The target is a head vertex assembly chaperone from an unclassified tailed bacteriophage, and the sequence shown may be only one domain of it. The binder is an antibody Fv, a heavy-chain and a light-chain variable domain, each numbered sequentially from its first residue.

Target: MNLETFEETIHDQLTRLGGEVVSTVKPETRGYTVKLSVDSDMYDVTKFYTESDVATYSPQLVRAQVTNLYKALCQKVLDRNVGEGVLCLM

Starting design: VH: EVQLVESGGGLVQPGGSLRLSCAASGYRFRIYTMHWVRQAPGKGLEWVGYNFQLFRQTNYNEKFKGRFTISSDKSKNTAYLQMNSLRAEDTAVYYCSRGANLVLLDYWGQGTLVTVSS VL: DIQMTQSPSSLSASVGDRVTITCRASQAIGNGLAWYQQKPGKAPKLLIYSASTLFTGVPSRFSGSGSGTDFTLTISSLQPEDFATYYCQEYFDEYATFGQGTKVEIK

Modelled complex:
Amino acid sequence: MNLETFEETIHDQLTRLGGEVVSTVKPETRGYTVKLSVDSDMYDVTKFYTESDVATYSPQLVRAQVTNLYKALCQKVLDRNVGEGVLCLM
Amino acid sequence: EVQLVESGGGLVQPGGSLRLSCAASGYRFRIYTMHWVRQAPGKGLEWVGYNFQLFRQTNYNEKFKGRFTISSDKSKNTAYLQMNSLRAEDTAVYYCSRGANLVLLDYWGQGTLVTVSS
Amino acid sequence: DIQMTQSPSSLSASVGDRVTITCRASQAIGNGLAWYQQKPGKAPKLLIYSASTLFTGVPSRFSGSGSGTDFTLTISSLQPEDFATYYCQEYFDEYATFGQGTKVEIK
Repeated sequence: MNLETFEETIHDQLTRLGGEVVSTVKPETRGYTVKLSVDSDMYDVTKFYTESDVATYSPQLVRAQVTNLYKALCQKVLDRNVGEGVLCLM
Repeated sequence: EVQLVESGGGLVQPGGSLRLSCAASGYRFRIYTMHWVRQAPGKGLEWVGYNFQLFRQTNYNEKFKGRFTISSDKSKNTAYLQMNSLRAEDTAVYYCSRGANLVLLDYWGQGTLVTVSS
Repeated sequence: DIQMTQSPSSLSASVGDRVTITCRASQAIGNGLAWYQQKPGKAPKLLIYSASTLFTGVPSRFSGSGSGTDFTLTISSLQPEDFATYYCQEYFDEYATFGQGTKVEIK
């Protein structure tokens, strides 16, 4: 997909998931760093996408990857509060 | 210091509705879950459910689904319990409690009494 | 659903006694177990989490042990302020399931 569709797919998936999670897509030398963050960037997770990844990945694959990052971000928030516990649910 | 203050309890007739509030202060409200737990007179603790505003998660004890709704208002650091179709067996003290690890309840309010009687 | 069973339902003890309360889960819950103390007319207070970790400000006469399905709360030397009802609670899954409580009374 082109860059605009890639960015729209990420934003739309976060809107579907809900809450207060925001995304940024930062251009890098050979690709893009996608960051999901919450609580004014106190907590974040990142994934690097090459230019080839963006060009070849389907919207469905990118939505699944964003969902996994969202779950990882939620778990990161929960882990900072207390030790072992329940995984963050959808 | 962490403070949780419940309000909105009172006497209500069977079939009626009531909304409880839990005002939170002294901590970062958004990064914790907020729970409701009730205790009927002379009985044990019964978990109602929680809201996790940051990730738009709400979870319920199956017993209360459809009658009770848990929500929050991020601008007021306040959680709510909307109770509908109330029955005599819903008579209890209702506590709010902060969840530290999703459902680990580390701080509690002092409770608000709901009495459901004709 | 996970079921939590406490034993005994009540006990009588004297100041200075060693008190032991047990909690059994219907399935393995790892260390996802908490203990609470509740005095009449008061909200519960967290005593122990992760089966054995004391919460802040809890006296060292309280201890927790166990993992999996069988858990124990011990008060090594009962004090007058320890007469209360004690609850175990699992937090292994997305539900908070409490035991039925154990009332500790003065003998």

The site centres on a target helix with a greasy face: Tyr70, Leu73, Cys74, Val77 and Leu78, with Asn81 and Val82 at its end. Around it lie the acidic residues Glu20, Asp39 and Glu84, a glycine-containing loop at Gly18 and Gly19, and the hydrophobic tail from Val86 to Met90. Structures and outcomes alike are computed, not measured: each change in binding reflects how a structure prediction model scores that variant's interface. Each design is compared with the current lead, which at the outset is the starting design.

The first design carries four mutations. Heavy-chain Ile31→Tyr replaces a side chain packed on target Val77, and heavy-chain Gln57→Leu one that hydrogen-bonds to the backbone of target Leu89. Light-chain Gly32→Lys starts from a residue without steady contact, and light-chain Phe92→Tyr from one grazing target Val86. Together they make the design more likely to bind, by the model, and it becomes the current lead. Tyr31 now hydrogen-bonds to Asp39 and packs on Met42, Tyr43 and Val77; Lys32 forms a salt bridge with Glu84; Leu57 packs on Met90; Tyr92 still only grazes Val86. A plausible reason is that the larger aromatic ring and the new positive charge suit their surroundings, though the four effects cannot be separated.

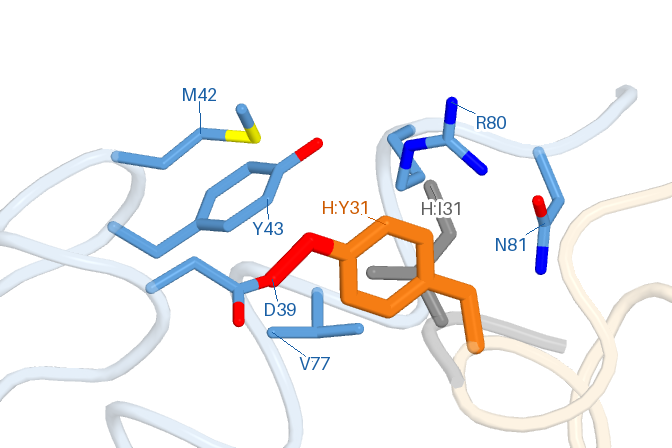
Heavy-chain Ile31→Tyr beside target Asp39, Met42, Tyr43, Val77, Arg80 and Asn81, with the old side chain gray, the new one orange and the target's residues blue. In every panel, a dashed line is a polar contact in that particular model; the discussion ignores those that don't recur across predictions.

Heavy-chain Arg30→Ser comes alone. In the current lead, Arg30 forms salt bridges with target Glu20 and Asp39. The modelled interface is essentially unchanged, so the lead stays as it is, with Arg30. Ser30 keeps a hydrogen bond to Glu20 but no longer engages Asp39; that remaining polar link may offset part of the lost charge pairing.

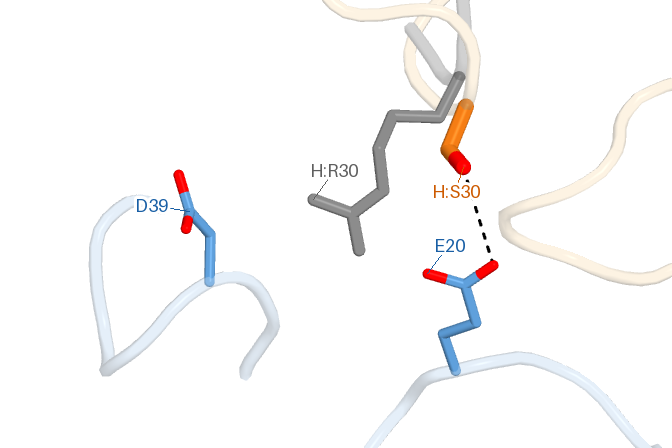
Heavy-chain Arg30→Ser beside target Glu20 and Asp39.

Heavy-chain Gln53→Arg changes a residue that lightly touches target Gly19 and Glu20. The predicted effect is positive, and Arg53 joins the current lead. It forms a salt bridge with Glu20, and this opposite-charge pairing probably accounts for the gain, even though heavy-chain Leu54 loses its packing on Val77 and Asn101 its hydrogen bond to the backbone of Glu84.

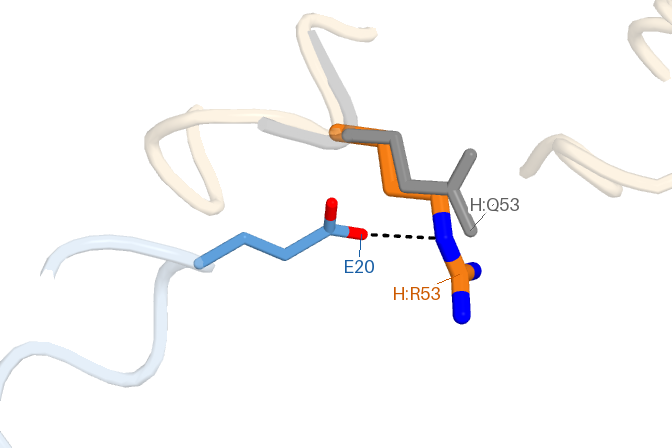
Heavy-chain Gln53→Arg beside target Glu20.

Four mutations follow together: heavy-chain Arg53→Lys, at the salt bridge with target Glu20, and heavy-chain Leu104→His, heavy-chain Asp106→Gly and light-chain Leu54→Tyr, at three positions without steady target contact in the current lead. The modelled interface deteriorates severely, and none is kept. The model no longer settles on a reliable placement for the complex, so there are no new contacts to interpret and no way to tell which mutation is responsible.

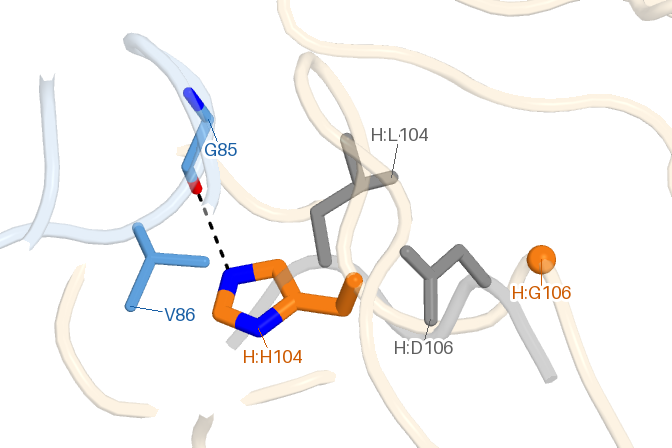
Heavy-chain Leu104→His and Asp106→Gly beside target Gly85 and Val86.

Light-chain Glu94→Asp shortens an acidic side chain that has no steady target contact in the current lead. By the model, this design is more likely to bind, and Asp94 is carried forward. Asp94 grazes Leu89, light-chain Tyr91 now packs on Val86, and heavy-chain Asn101 regains its hydrogen bond to the backbone of Glu84, while heavy-chain Tyr31 loses a backbone hydrogen bond to Asn81. The shorter side chain may simply fit better here, but the contacts do not settle the matter.

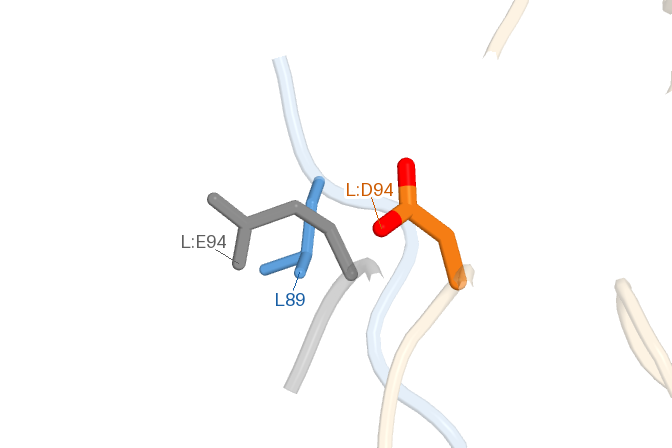
Light-chain Glu94→Asp beside target Leu89.

Another design combines heavy-chain Phe55→Arg, heavy-chain Arg56→Gln, light-chain Tyr49→Gln and light-chain Asp94→Tyr. Phe55 sits in the greasy pocket formed by target Val21, Tyr70, Leu73, Cys74 and Val77; Arg56 hydrogen-bonds to the backbone of Arg16 and Leu17; Tyr49 packs on Val82; Asp94 grazes Leu89. The predicted effect is strongly negative, and the current lead stands. No dependable binding arrangement emerges. Placing a charged arginine where Phe55 was buried is a likely contributor, but the design does not isolate it.

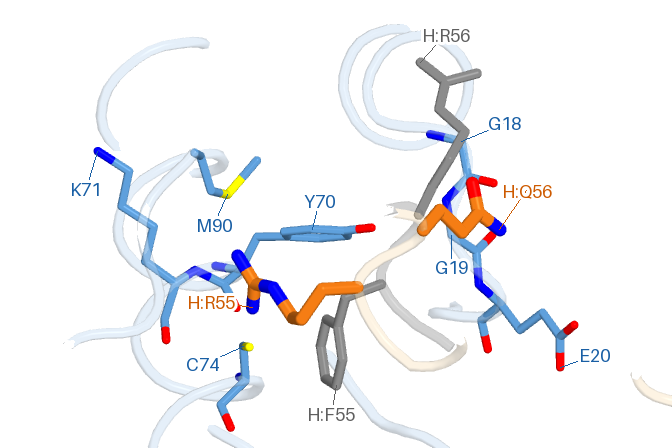
Heavy-chain Phe55→Arg and Arg56→Gln, laid onto the earlier design's pose, beside target Gly18, Gly19, Glu20, Tyr70, Lys71, Cys74 and Met90.

In the next design, heavy-chain Leu54→Thr alters a residue packed on target Val38, heavy-chain Leu102→Trp one packed on Leu78 and Val86, and heavy-chain Asp106→Glu one with no steady contact. This design is far less likely to bind, by the model, and the lead does not change. Yet Thr54 keeps its modelled contacts, and Trp102 adds packing on Cys88 and a hydrogen bond to the backbone of Leu87. Heavy-chain Ala100 does lose its backbone hydrogen bond to Asn81. Perhaps the bulky tryptophan disturbs its surroundings, but the contacts alone do not explain so large a drop.

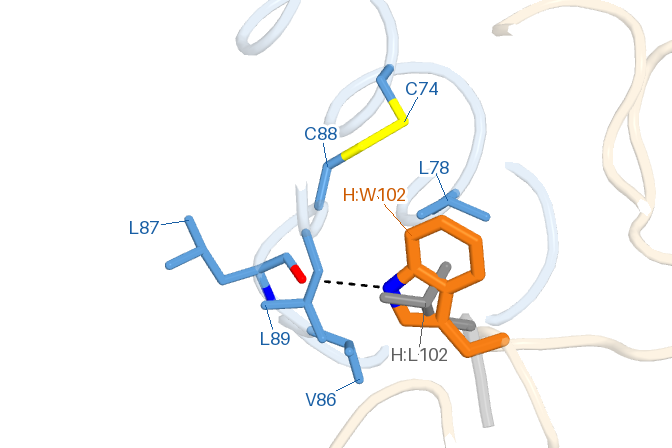
Heavy-chain Leu102→Trp beside target Cys74, Leu78, Val86, Leu87, Cys88 and Leu89.

Heavy-chain Tyr31→Glu, heavy-chain Arg56→Gly and light-chain Lys32→Arg are made together. Tyr31 hydrogen-bonds to target Asp39 and packs on Met42, Tyr43 and Val77; Arg56 hydrogen-bonds to the backbone of Arg16 and Leu17; Lys32 hydrogen-bonds to the backbone of Glu84. The modelled interface deteriorates, and all three are set aside. Glu31 gains a salt bridge with Arg80 but sits near the like-charged Asp39, a probable source of repulsion. Gly56 makes only light contact, and Arg32 shifts to the backbone of Gly85 and packs on Val86. The separate contributions remain unknown.

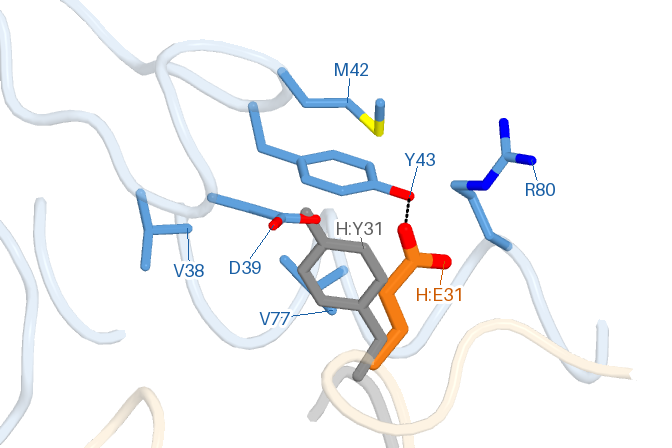
Heavy-chain Tyr31→Glu beside target Val38, Asp39, Met42, Tyr43, Val77 and Arg80.

Heavy-chain Leu54→Pro is a single mutation at a residue that packs on target Val38 and pairs backbone to backbone with Glu20. The predicted effect is strongly negative, so Leu54 remains in the current lead. Pro54 keeps the backbone pairing but loses the packing on Val38, and heavy-chain Leu102 loses its packing on Leu78. The smaller, more rigid proline probably suits this position poorly.

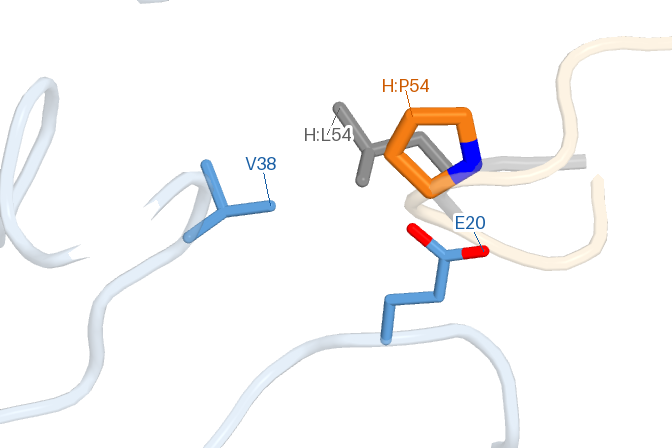
Heavy-chain Leu54→Pro beside target Glu20 and Val38.

Four heavy-chain mutations come next: Tyr31→Leu, Phe52→Tyr, Arg53→Tyr and Phe55→Arg. They replace the contacts with target Asp39 and its neighbours, the packing on Cys74 and Leu78, the salt bridge with Glu20, and the aromatic ring in the greasy pocket. By the model, binding becomes much less likely, and the lead is untouched. The predicted complex has no trustworthy placement. Arginine in the pocket again seems a poor match, but three other contact residues change with it.

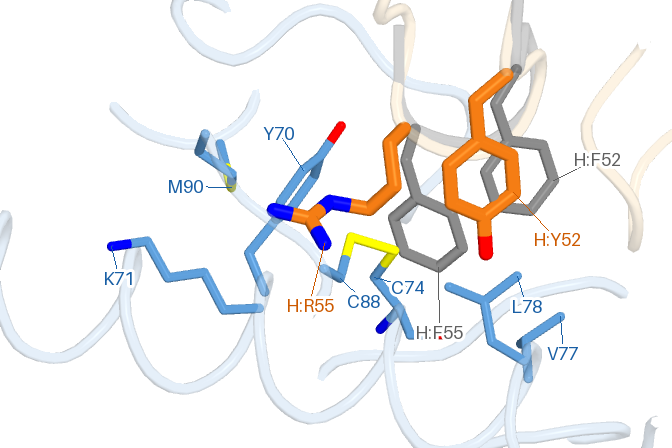
Heavy-chain Phe52→Tyr and Phe55→Arg, laid onto the earlier design's pose, beside target Tyr70, Lys71, Cys74, Val77, Leu78, Cys88 and Met90.

Heavy-chain Arg56→Gln, now on its own, replaces a side chain that hydrogen-bonds to the backbone of target Arg16 and Leu17 and packs on Gly18. The modelled interface neither improves nor deteriorates appreciably, and the lead keeps Arg56. Gln56 still packs on Gly18 but makes neither backbone hydrogen bond, which suggests that those bonds contribute little.

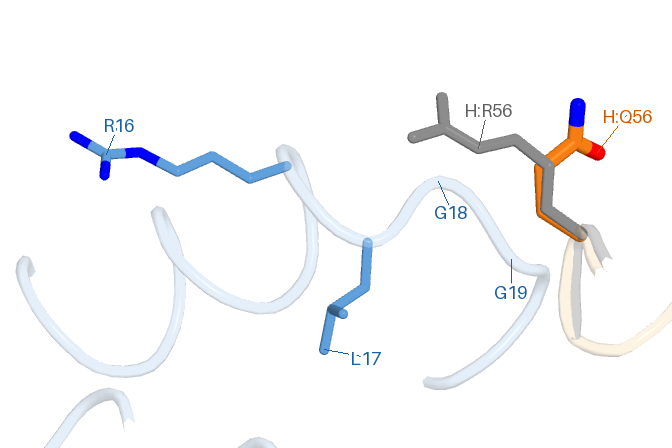
Heavy-chain Arg56→Gln beside target Arg16, Leu17, Gly18 and Gly19.

The next combination is heavy-chain Arg53→Lys, at the Glu20 salt bridge; heavy-chain Phe55→Tyr, in the greasy pocket; heavy-chain Leu57→Phe, lightly touching target Cys74, Cys88, Leu89 and Met90; and light-chain Tyr91→Phe, packed on Val86. The predicted effect is strongly negative, and the lead holds. Once more the model finds no reliable pose. Tyrosine's added hydroxyl may be unwelcome in the pocket, but these mild substitutions cannot be judged one by one.

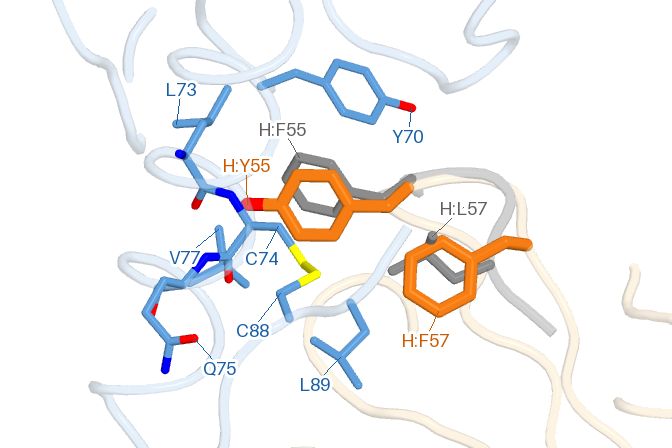
Heavy-chain Phe55→Tyr and Leu57→Phe, laid onto the earlier design's pose, beside target Tyr70, Leu73, Cys74, Gln75, Val77, Cys88 and Leu89.

Heavy-chain Arg30→His returns to the residue that bridges target Glu20 and Asp39. This design is far less likely to bind, by the model, and Arg30 stays. His30 only brushes Asp39 and has no link to Glu20, whereas Ser30 kept one in an earlier lead. Losing every polar link to Glu20 may therefore be what hurts, although the two mutations were made in different backgrounds.

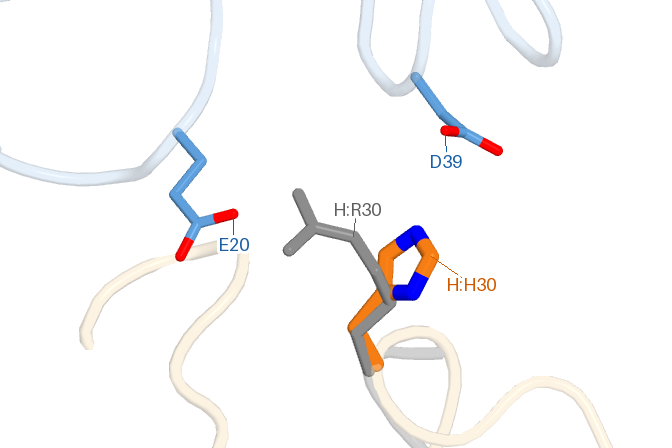
Heavy-chain Arg30→His beside target Glu20 and Asp39.

Heavy-chain Thr33→Val, heavy-chain Arg56→Gly and light-chain Asp93→Thr form another combination. Thr33 has no steady contact, Arg56 hydrogen-bonds to the backbone of target Arg16 and Leu17, and Asp93 grazes Val86 and Leu89. The modelled interface improves, and all three mutations enter the current lead. Val33 lightly touches Leu78, Gly56 rests loosely near Gly18 and Gly19, and Thr93 still grazes Val86. Val33's greasier side chain may help beside Leu78, but the contacts do not really explain the gain.

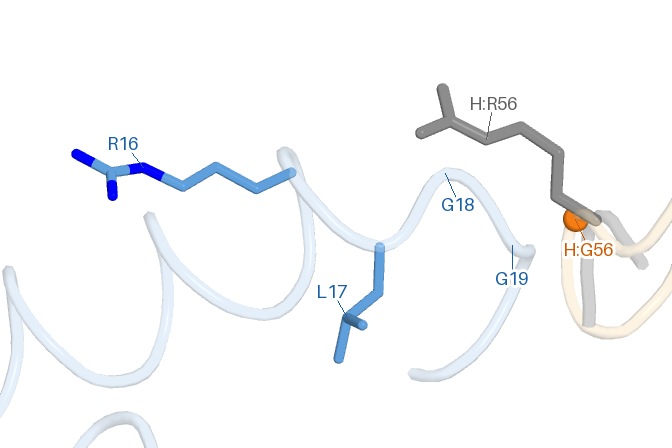
Heavy-chain Arg56→Gly beside target Arg16, Leu17, Gly18 and Gly19.

Heavy-chain Asn101→Ile, heavy-chain Leu102→Tyr and light-chain Tyr91→Asp are combined. Asn101 packs on target Val82 and Gly85 and hydrogen-bonds to the backbone of Glu84 and Val86; Leu102 packs on Leu78; Tyr91 grazes Val86. By the model, this design is much less likely to bind, and it is not adopted. Ile101 packs on Val86 but cannot replace the side-chain hydrogen bonds, a likely part of the loss. Tyr102 moves its contacts to Leu89, and Asp91 makes none that hold.

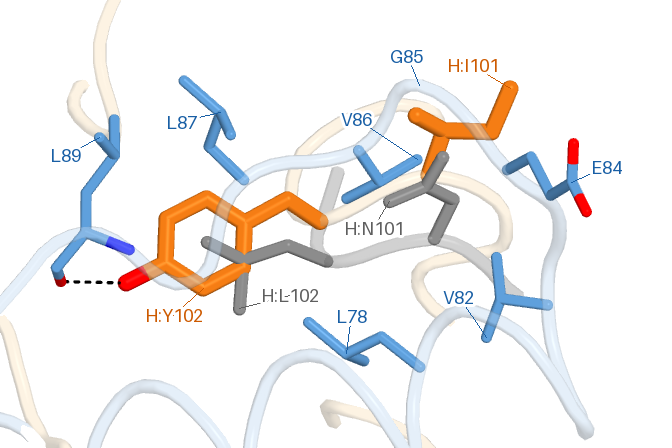
Heavy-chain Asn101→Ile and Leu102→Tyr beside target Leu78, Val82, Glu84, Gly85, Val86, Leu87 and Leu89.

The overall best is therefore the lead with Val33, Gly56 and Thr93. It also carries heavy-chain Tyr31, Arg53 and Leu57, and light-chain Lys32, Tyr92 and Asp94. It is predicted to be far more likely to bind than the starting design.

Best design: VH: EVQLVESGGGLVQPGGSLRLSCAASGYRFRYYVMHWVRQAPGKGLEWVGYNFRLFGLTNYNEKFKGRFTISSDKSKNTAYLQMNSLRAEDTAVYYCSRGANLVLLDYWGQGTLVTVSS VL: DIQMTQSPSSLSASVGDRVTITCRASQAIGNKLAWYQQKPGKAPKLLIYSASTLFTGVPSRFSGSGSGTDFTLTISSLQPEDFATYYCQEYYTDYATFGQGTKVEIK

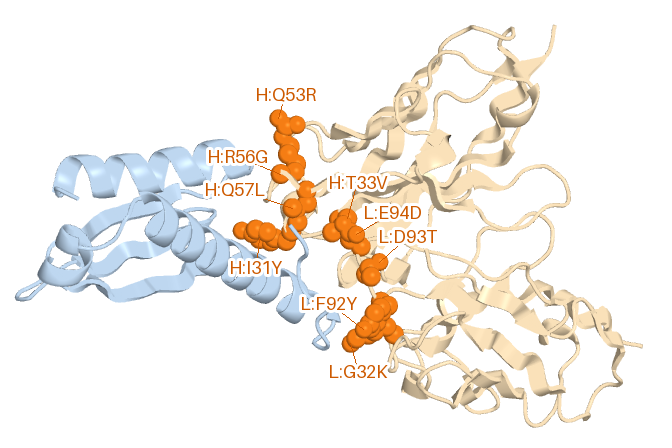
The whole complex, with the target pale blue, the binder pale orange and the side chains that differ from the starting design shown as orange spheres.

The predictions favor a binder that fills the helix's greasy face and meets the acidic residues around it with positive charge. Heavy-chain Phe55 and Phe52 supply the aromatic packing; every design that changes Phe55 fares far worse, though always alongside other mutations. Heavy-chain Leu54 should stay: proline alone is strongly unfavorable, and threonine appears in another failing combination. Heavy-chain Arg53 is favored opposite Glu20, and lysine there has no support, though it was never tried alone. At heavy-chain position 30, arginine is the safe choice, serine looks tolerable and histidine does not.

Heavy-chain Tyr31 suits the patch around Asp39, where a negative charge is best avoided. Light-chain Lys32 offers a suitable partner for Glu84. In the third heavy-chain loop, Asn101 and Leu102 are best left alone, since both combinations that change Leu102 are predicted to be much weaker. Heavy-chain position 56 is forgiving: glutamine alone changes little, and glycine appears in an improved design as well as a worse one. On the light chain, aspartate at position 94 is favored over glutamate, for reasons the contacts leave open.